Design review: a minibinder against the DnaA C-terminal domain

The target is a bacterial protein annotated as containing the C-terminal domain of DnaA, the initiator of chromosomal replication. The site is a mostly helical surface where hydrophobic side chains lie among charged ones, many of them basic.

Target sequence: MRLAELSKTQKRNPMTKRIKDTIVASRIIEAVCDSAGIEPKEMLSYTRKWRVSYPRFAAMILIRRHTFMSLHDIGKIFKINHANVCYALRKLATSKPGDRLAATYQAAEQALIQQNENL

The starting binder has 92 residues and three helices: DDDDDDDENEEEEEEEEEEFEEEIYDIAFESVKSENFSKRELKELIRELIEELEEALEKIAKNGDSSKSSRLEIRVLIKIIIKLMKMLKAMQ

The two are predicted to dock like this:
């Protein structure tokens, strides 16, 4: 076993994972923003306009799916209570194909896939 | 062919990128700042983050990538590592 591989298998510090997850969350936010034609500053604002709020919900859901961040940690990124993150998850789960949120989420997911392929 | 809109847009984009980077750094470091690390634990964290930085740099070199996301990752990792090294030095 190479020293580099041994070092990776001996990672014991949970803070490395938390930092990495925060960085992954930032990549997701950028991908969703590109998909929606908004800036990250606008996404992290408190506006309730669906043009911004639905991409924000999509980002929250994608972060939940692609990291180990808790709903509380996700709420910290967006400066909201974790109950609002739960709301985003529930709203998508009860949406129908073709609903504005569902369409926004699907476009965001495709943008994230494309970003990872280019990297 | 002086297009002030192009220069203004480029400068505004850089400012927004810096603001987002700072927010991400603050969030990432706050989760670490609240922990009570032993000297050994802090050294291990620094080593692990250097490994993450090396992996990120290798992907950029291999793919020729200079995307905003890749720059953000590199800059945030470097900032955190530097801050942790200063914390380690202060513990001596």
């Amino acid at each position: 076993m190479r020293l580099a591989e041994l070092s990776k298998t001996q990672k014991r510090n949970p803070m490395t994972k938390r930092i990495k997850d925060t960085i992954v969350a930032s990549r997701i936010i950028e991908a969703v923003c590109d998909s929606a034609g908004i800036e990250p500053k606008e996404m992290l604002s408190y506006t309730r306009k669906w043009r911004v709020s639905y991409p924000r919900f999509a980002a929250m859901i994608l972060i939940r799916r692609h990291t180990f961040m808790s709903l509380h940690d996700i709420g910290k990124i967006f400066k909201i209570n974790h109950a609002n993150v739960c709301y985003a998850l529930r709203k998508l789960a009860t949406s129908k194909p073709g609903d504005r949120l569902a369409a926004t989420y699907q476009a965001a997911e495709q943008a994230l896939i494309q970003q990872n392929e280019n990297l | 062919d002086d297009d002030d809109d192009d220069d203004e847009n480029e400068e505004e984009e850089e400012e927004e990128e810096e603001e987002f980077e700072e927010e991400i750094y603050d969030i990432a470091f706050e989760s670490v700042k609240s922990e009570n690390f032993s000297k050994r634990e802090l050294k291990e964290l620094i080593r692990e983050l250097i490994e993450e930085l090396e992996e990120a740099l290798e992907k950029i070199a291999k793919n020729g990538d200079s995307s905003k996301s890749s720059r953000l990752e590199i800059r945030v990792l470097i900032k955190i590592i530097i801050k942790l090294m200063k914390m380690l030095k202060a513990m001596q």

All structures and outcomes here are computed, and none is measured. Each step mutates the reference, meaning the best design so far. Target residues are always labelled as such, and all others belong to the binder.

Step 1. D5R/A28L/S69A changes the starting design. D5 in helix 1 has no stable target contact, and A28 in the same helix rests against target T22. S69 in helix 3 lies against target R27 and hydrogen-bonds to target R27, E30 and Q115. In this binder, the combination boosts predicted binding, and it becomes the reference. L28 reaches target I19 as well as T22, while R5 makes no lasting contact. A69 keeps the packing with target R27 and a backbone hydrogen bond to target E30, and some packing elsewhere shifts. Fuller hydrophobic coverage by leucine is a plausible cause, but no mutation is tested alone.

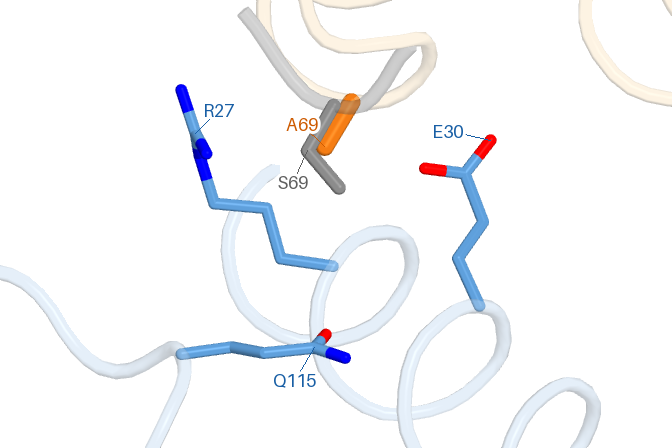
S69A beside target R27, E30 and Q115, with the old side chain gray, the new one orange and target residues blue. Each close-up shows one of several predicted models, with close polar atoms joined by dashes; the discussion ignores those that don't recur across predictions.

Step 2. S70A removes a helix 3 hydroxyl that hydrogen-bonds to target R27. With S70A introduced, predicted affinity falls, so S70 stays. Alanine has no stable target contact, and a new hydrogen bond from N63 to the backbone of target L119 evidently does not compensate. The serine's bond probably helps secure this edge of the interface.

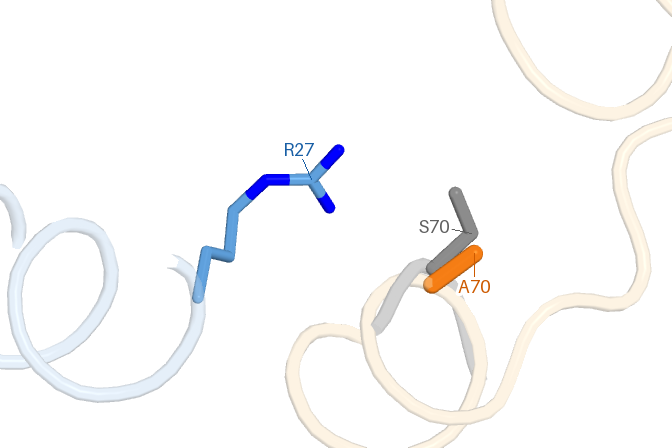
S70A next to target R27.

Step 3. K59R alters a helix 2 residue with no lasting target contact. The variant is predicted to bind about as well as the reference and is not kept. R59 comes near the like charge of target R27, at no apparent cost.

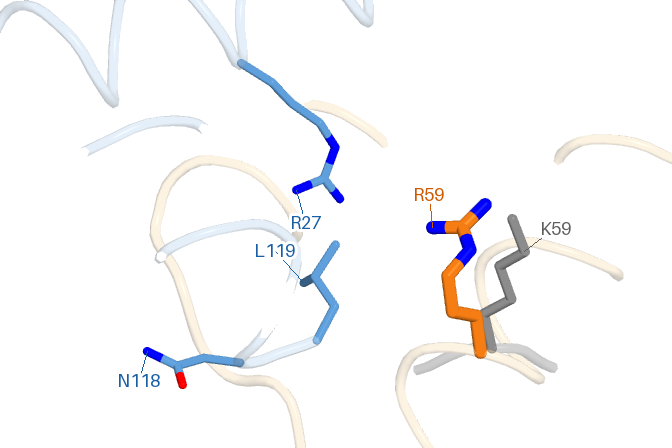
K59R with target R27, N118 and L119.

Step 4. E48R reverses a charge in helix 2. E48 sits against target R12, N13 and T16, hydrogen-bonding to T16 and the N13 backbone. The mutation sharply reduces predicted binding and is discarded. Arginine still touches target N13 and T16 but loses the hydrogen bonds, and the salt bridge from E51 to target R12 disappears too. A carboxylate likely suits this spot because it accepts hydrogen bonds and complements the nearby positive charge.

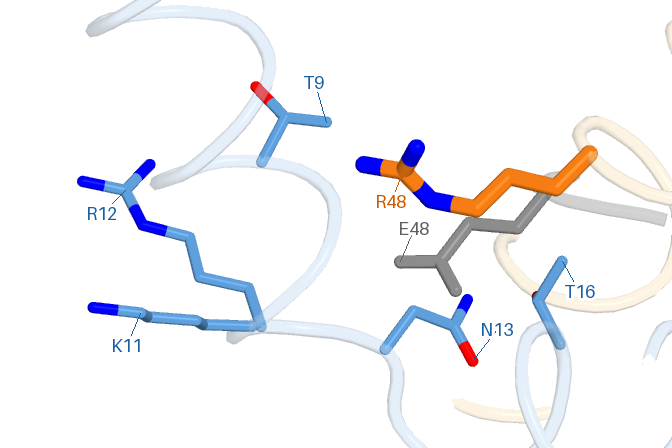
E48R among target T9, K11, R12, N13 and T16.

Step 5. I27V shortens a helix 1 side chain that contacts target I77. With valine introduced, computed affinity holds steady, and the reference keeps I27. V27 still reaches target I77, so the smaller hydrophobic residue appears sufficient.

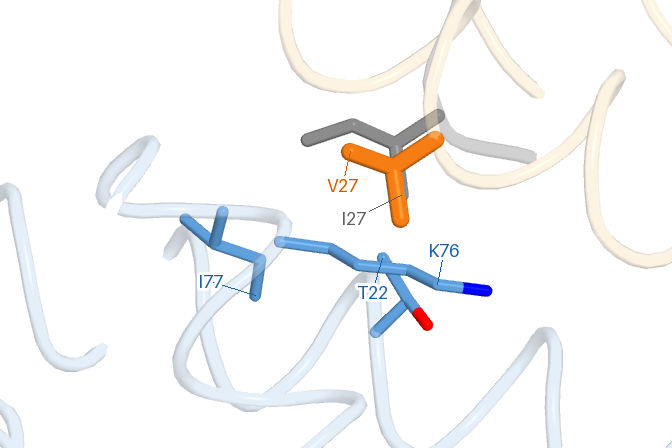
I27V near target T22, K76 and I77.

Step 6. E48L/E51D/A69V replaces the hydrogen-bonding E48, its helix 2 neighbour E51, which pairs with target R12, and A69, which lies by target R27 and E30. This variant is predicted to bind far worse and is dropped. L48 touches target N13 and T16 without hydrogen bonds, and the shorter D51 loses the salt bridge. V69 contacts target R27 and E30, but its backbone bond is gone, as is the bond from S70 to target R27. The loss at position 48 echoes step 4, though any of these mutations could contribute.

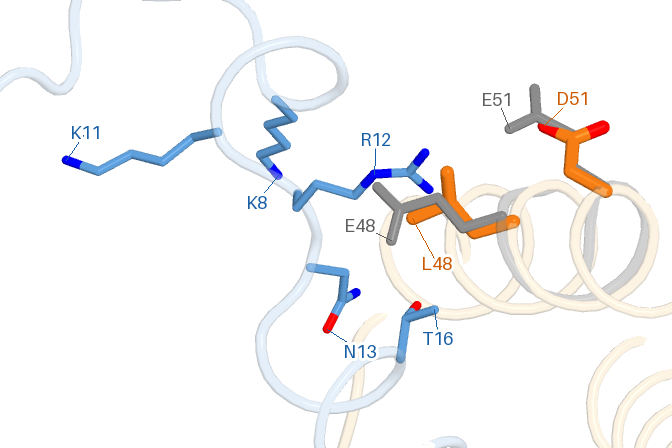
E48L/E51D with target K8, K11, R12, N13 and T16.

Step 7. E41D/E52R/E73I changes three glutamates. In helix 2, E41 grazes target N13 and E52 forms a salt bridge with target K20. In helix 3, E73 lies against target I23 and pairs with target R27. Together the mutations greatly reduce predicted binding, and none is carried forward. The variant cannot be placed reliably on the target, so its contacts are unknown. Removing acids from a basic surface while adding an arginine may be the problem.

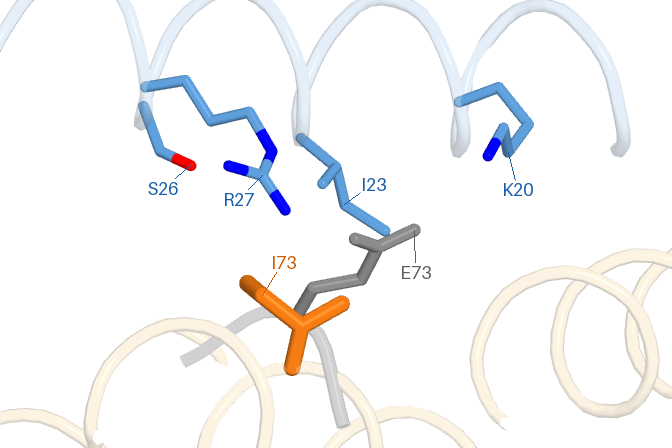
E73I laid onto the earlier design's pose, with target K20, I23, S26 and R27.

Step 8. E52T by itself replaces the glutamate paired with target K20. With threonine introduced, predicted affinity stays about level, and the reference is unchanged. T52 still touches target K20, so the salt bridge appears dispensable, and its loss alone is unlikely to explain step 7.

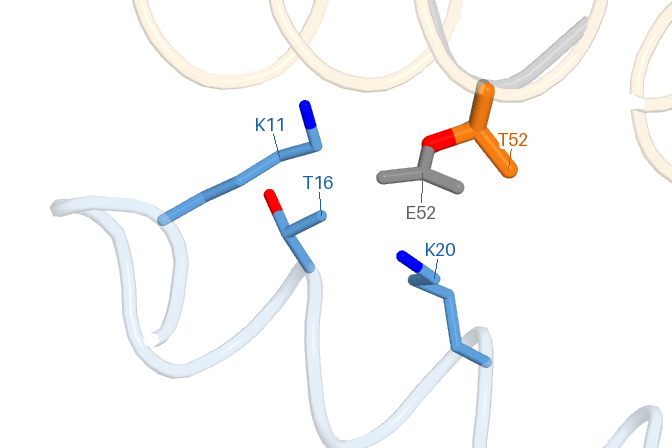
E52T with target K11, T16 and K20.

Step 9. E35Q/F37Y/E52Q again changes the partner of target K20, along with two loop residues that cover target M15. One of them, E35, also pairs with target R18. The variant is expected to bind far worse and is set aside. Q35 and Q52 keep their packing without the salt bridges, and Y37 adds a hydrogen bond to target N13. L45 and E48 no longer nestle against target T16, and S70 loses its bond to target R27. Given step 8, the loop mutations are the stronger suspects, but neither is isolated.

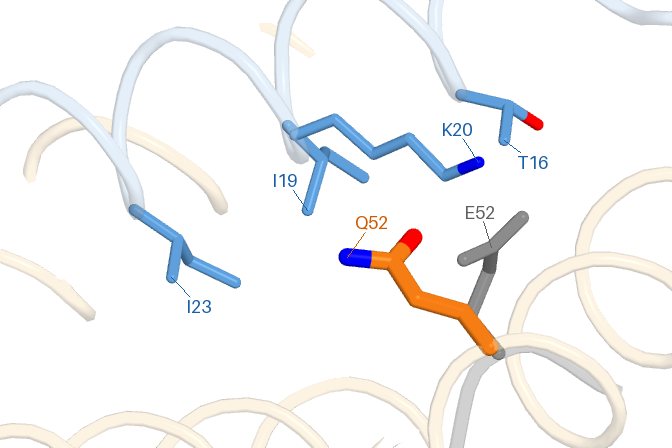
E52Q with target T16, I19, K20 and I23.

Step 10. E19S/E48T/A69S alters the helix 1 salt bridge to target K41, the hydrogen-bonding E48, and the alanine beside target R27. In this binder, the set cuts predicted binding steeply and is not adopted. S19 has no stable contact, and T48 only touches target T16. S69 regains hydrogen bonds to target E30 and Q115, but E51 and S70 lose their links to target R12 and R27. Losing E48 is again a likely contributor.

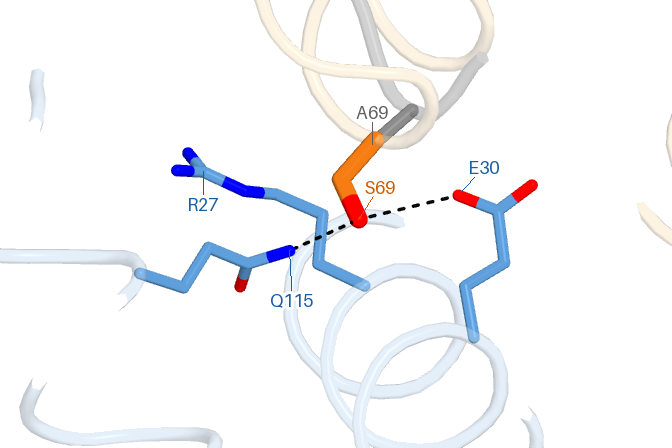
A69S beside target R27, E30 and Q115.

Step 11. I27E puts an acid in place of the isoleucine that meets target I77. With it introduced, predicted affinity falls sharply, so I27 stays. E27 loses that contact and only brushes target K76. Since valine is tolerated, the position seems to need hydrophobic character more than an exact size.

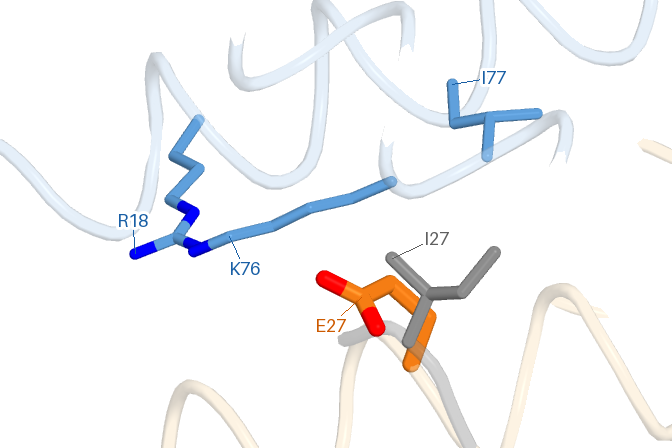
I27E with target R18, K76 and I77.

Step 12. S70E exchanges the serine bonded to target R27 for a longer, acidic residue. The variant is predicted to bind worse and is not retained. E70 lies against target L119 and forms no salt bridge with target R27. As with alanine, the missing hydrogen bond is the likely cost.

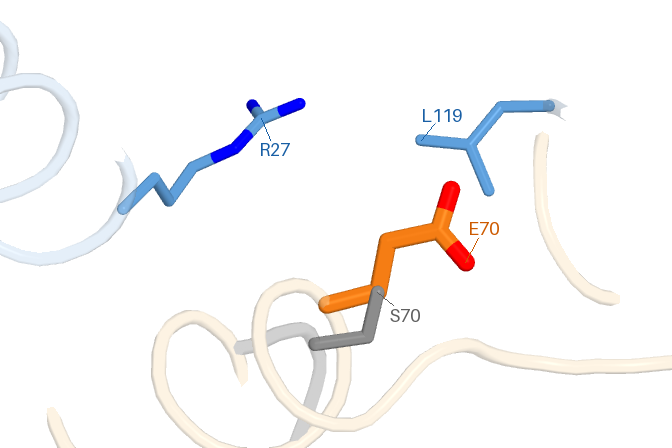
S70E with target R27 and L119.

Step 13. E23Y replaces a helix 1 glutamate that forms a salt bridge with target K79. In this binder, E23Y boosts predicted binding, giving a new reference. Y23 settles against target L44 and K79 and hydrogen-bonds to the backbone of target I77. E41 also gains a backbone hydrogen bond with target N13. Tyrosine probably suits this spot because its ring covers nonpolar surface while its hydroxyl finds a partner, outweighing an exposed ion pair.

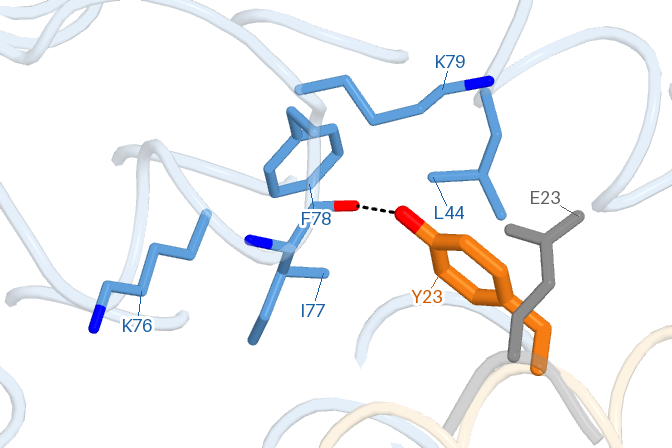
E23Y among target L44, K76, I77, F78 and K79.

Step 14. E44Q/K62R/E73A changes two helix 2 residues, E44 with its faint contact to target N13 and K62 with no stable contact. It also removes the E73 contacts with target I23 and R27. Computed affinity holds steady, and the reference stands. Q44 meets target N13 and hydrogen-bonds to the backbone of target K11, R62 stays unengaged, and A73 only skims its former partners. Either E73 matters little or the other mutations offset its loss.

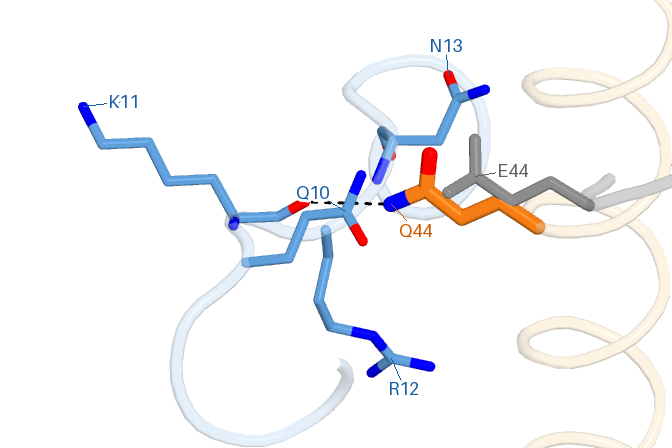
E44Q from the combined variant, with target Q10, K11, R12 and N13.

Step 15. E44Q alone replaces the glutamate that grazes target N13. The variant is predicted to bind about the same and is not kept. Q44 makes the same contacts as in step 14 with no clear benefit, which suggests that it hides no large penalty from E73A.

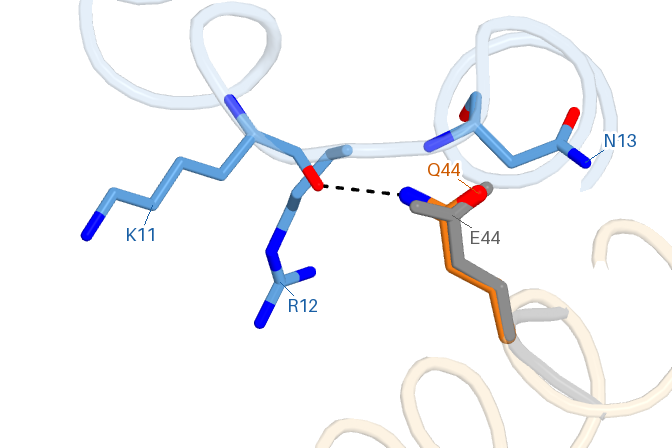
E44Q alone, with target K11, R12 and N13.

Step 16. F20Y/V32P/E52S changes F20 in helix 1, which nestles among target S26, I29, E30, P40 and L44. It also changes V32, on target M15 near that helix's end, and E52, which now pairs with target R12 and K20. The combination strongly reduces predicted binding and is discarded. The binder shifts on the target, leaving Y20 just brushing target K41 and Y23 away from target L44. P32 still touches target M15, while S52 has no stable contact. The added hydroxyl may not fit the F20 pocket, or proline may distort the helix; this step cannot separate the causes.

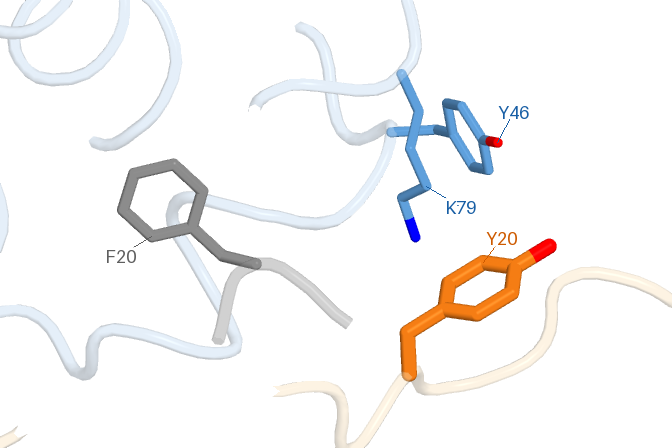
F20Y with the old binder laid onto the new pose, showing target Y46 and K79.

The best design overall comes from step 13 and carries D5R/E23Y/A28L/S69A. It is predicted to bind better than the start, with a confidently modelled interface.

Final sequence: DDDDRDDENEEEEEEEEEEFEEYIYDILFESVKSENFSKRELKELIRELIEELEEALEKIAKNGDSSKASRLEIRVLIKIIIKLMKMLKAMQ

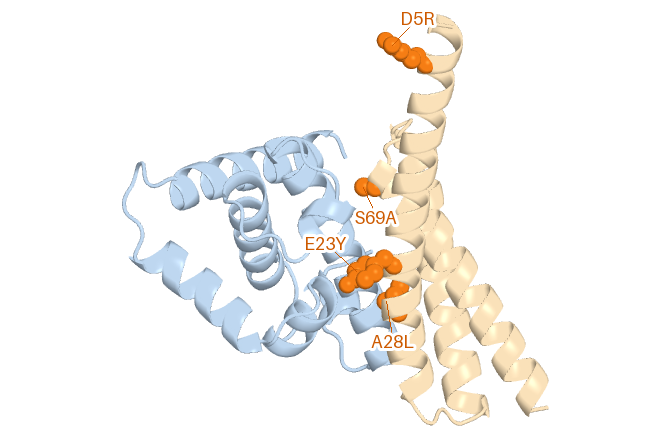
The final complex, with the target pale blue, the binder pale orange and the side chains that differ from the start as orange spheres.

The predictions favor a hydrophobic face on helix 1, with tyrosine at 23 against target L44 and K79, and isoleucine or valine at 27 against target I77. F20 in its pocket, L28 over target I19 and T22, and V32, E35 and F37 around target M15 are worth retaining, though these positions are tested only in combinations. On the polar side, the predictions favor glutamate at 48 for target R12, N13 and T16, and serine at 70 for target R27. The salt bridges from E52 and probably E73 look more negotiable, and conservative changes at 44 and 59 offer no predicted gain. Avoid an acid at 27, substitutions that break the hydrogen bonds at 48 or 70, and added positive charge beside target R12.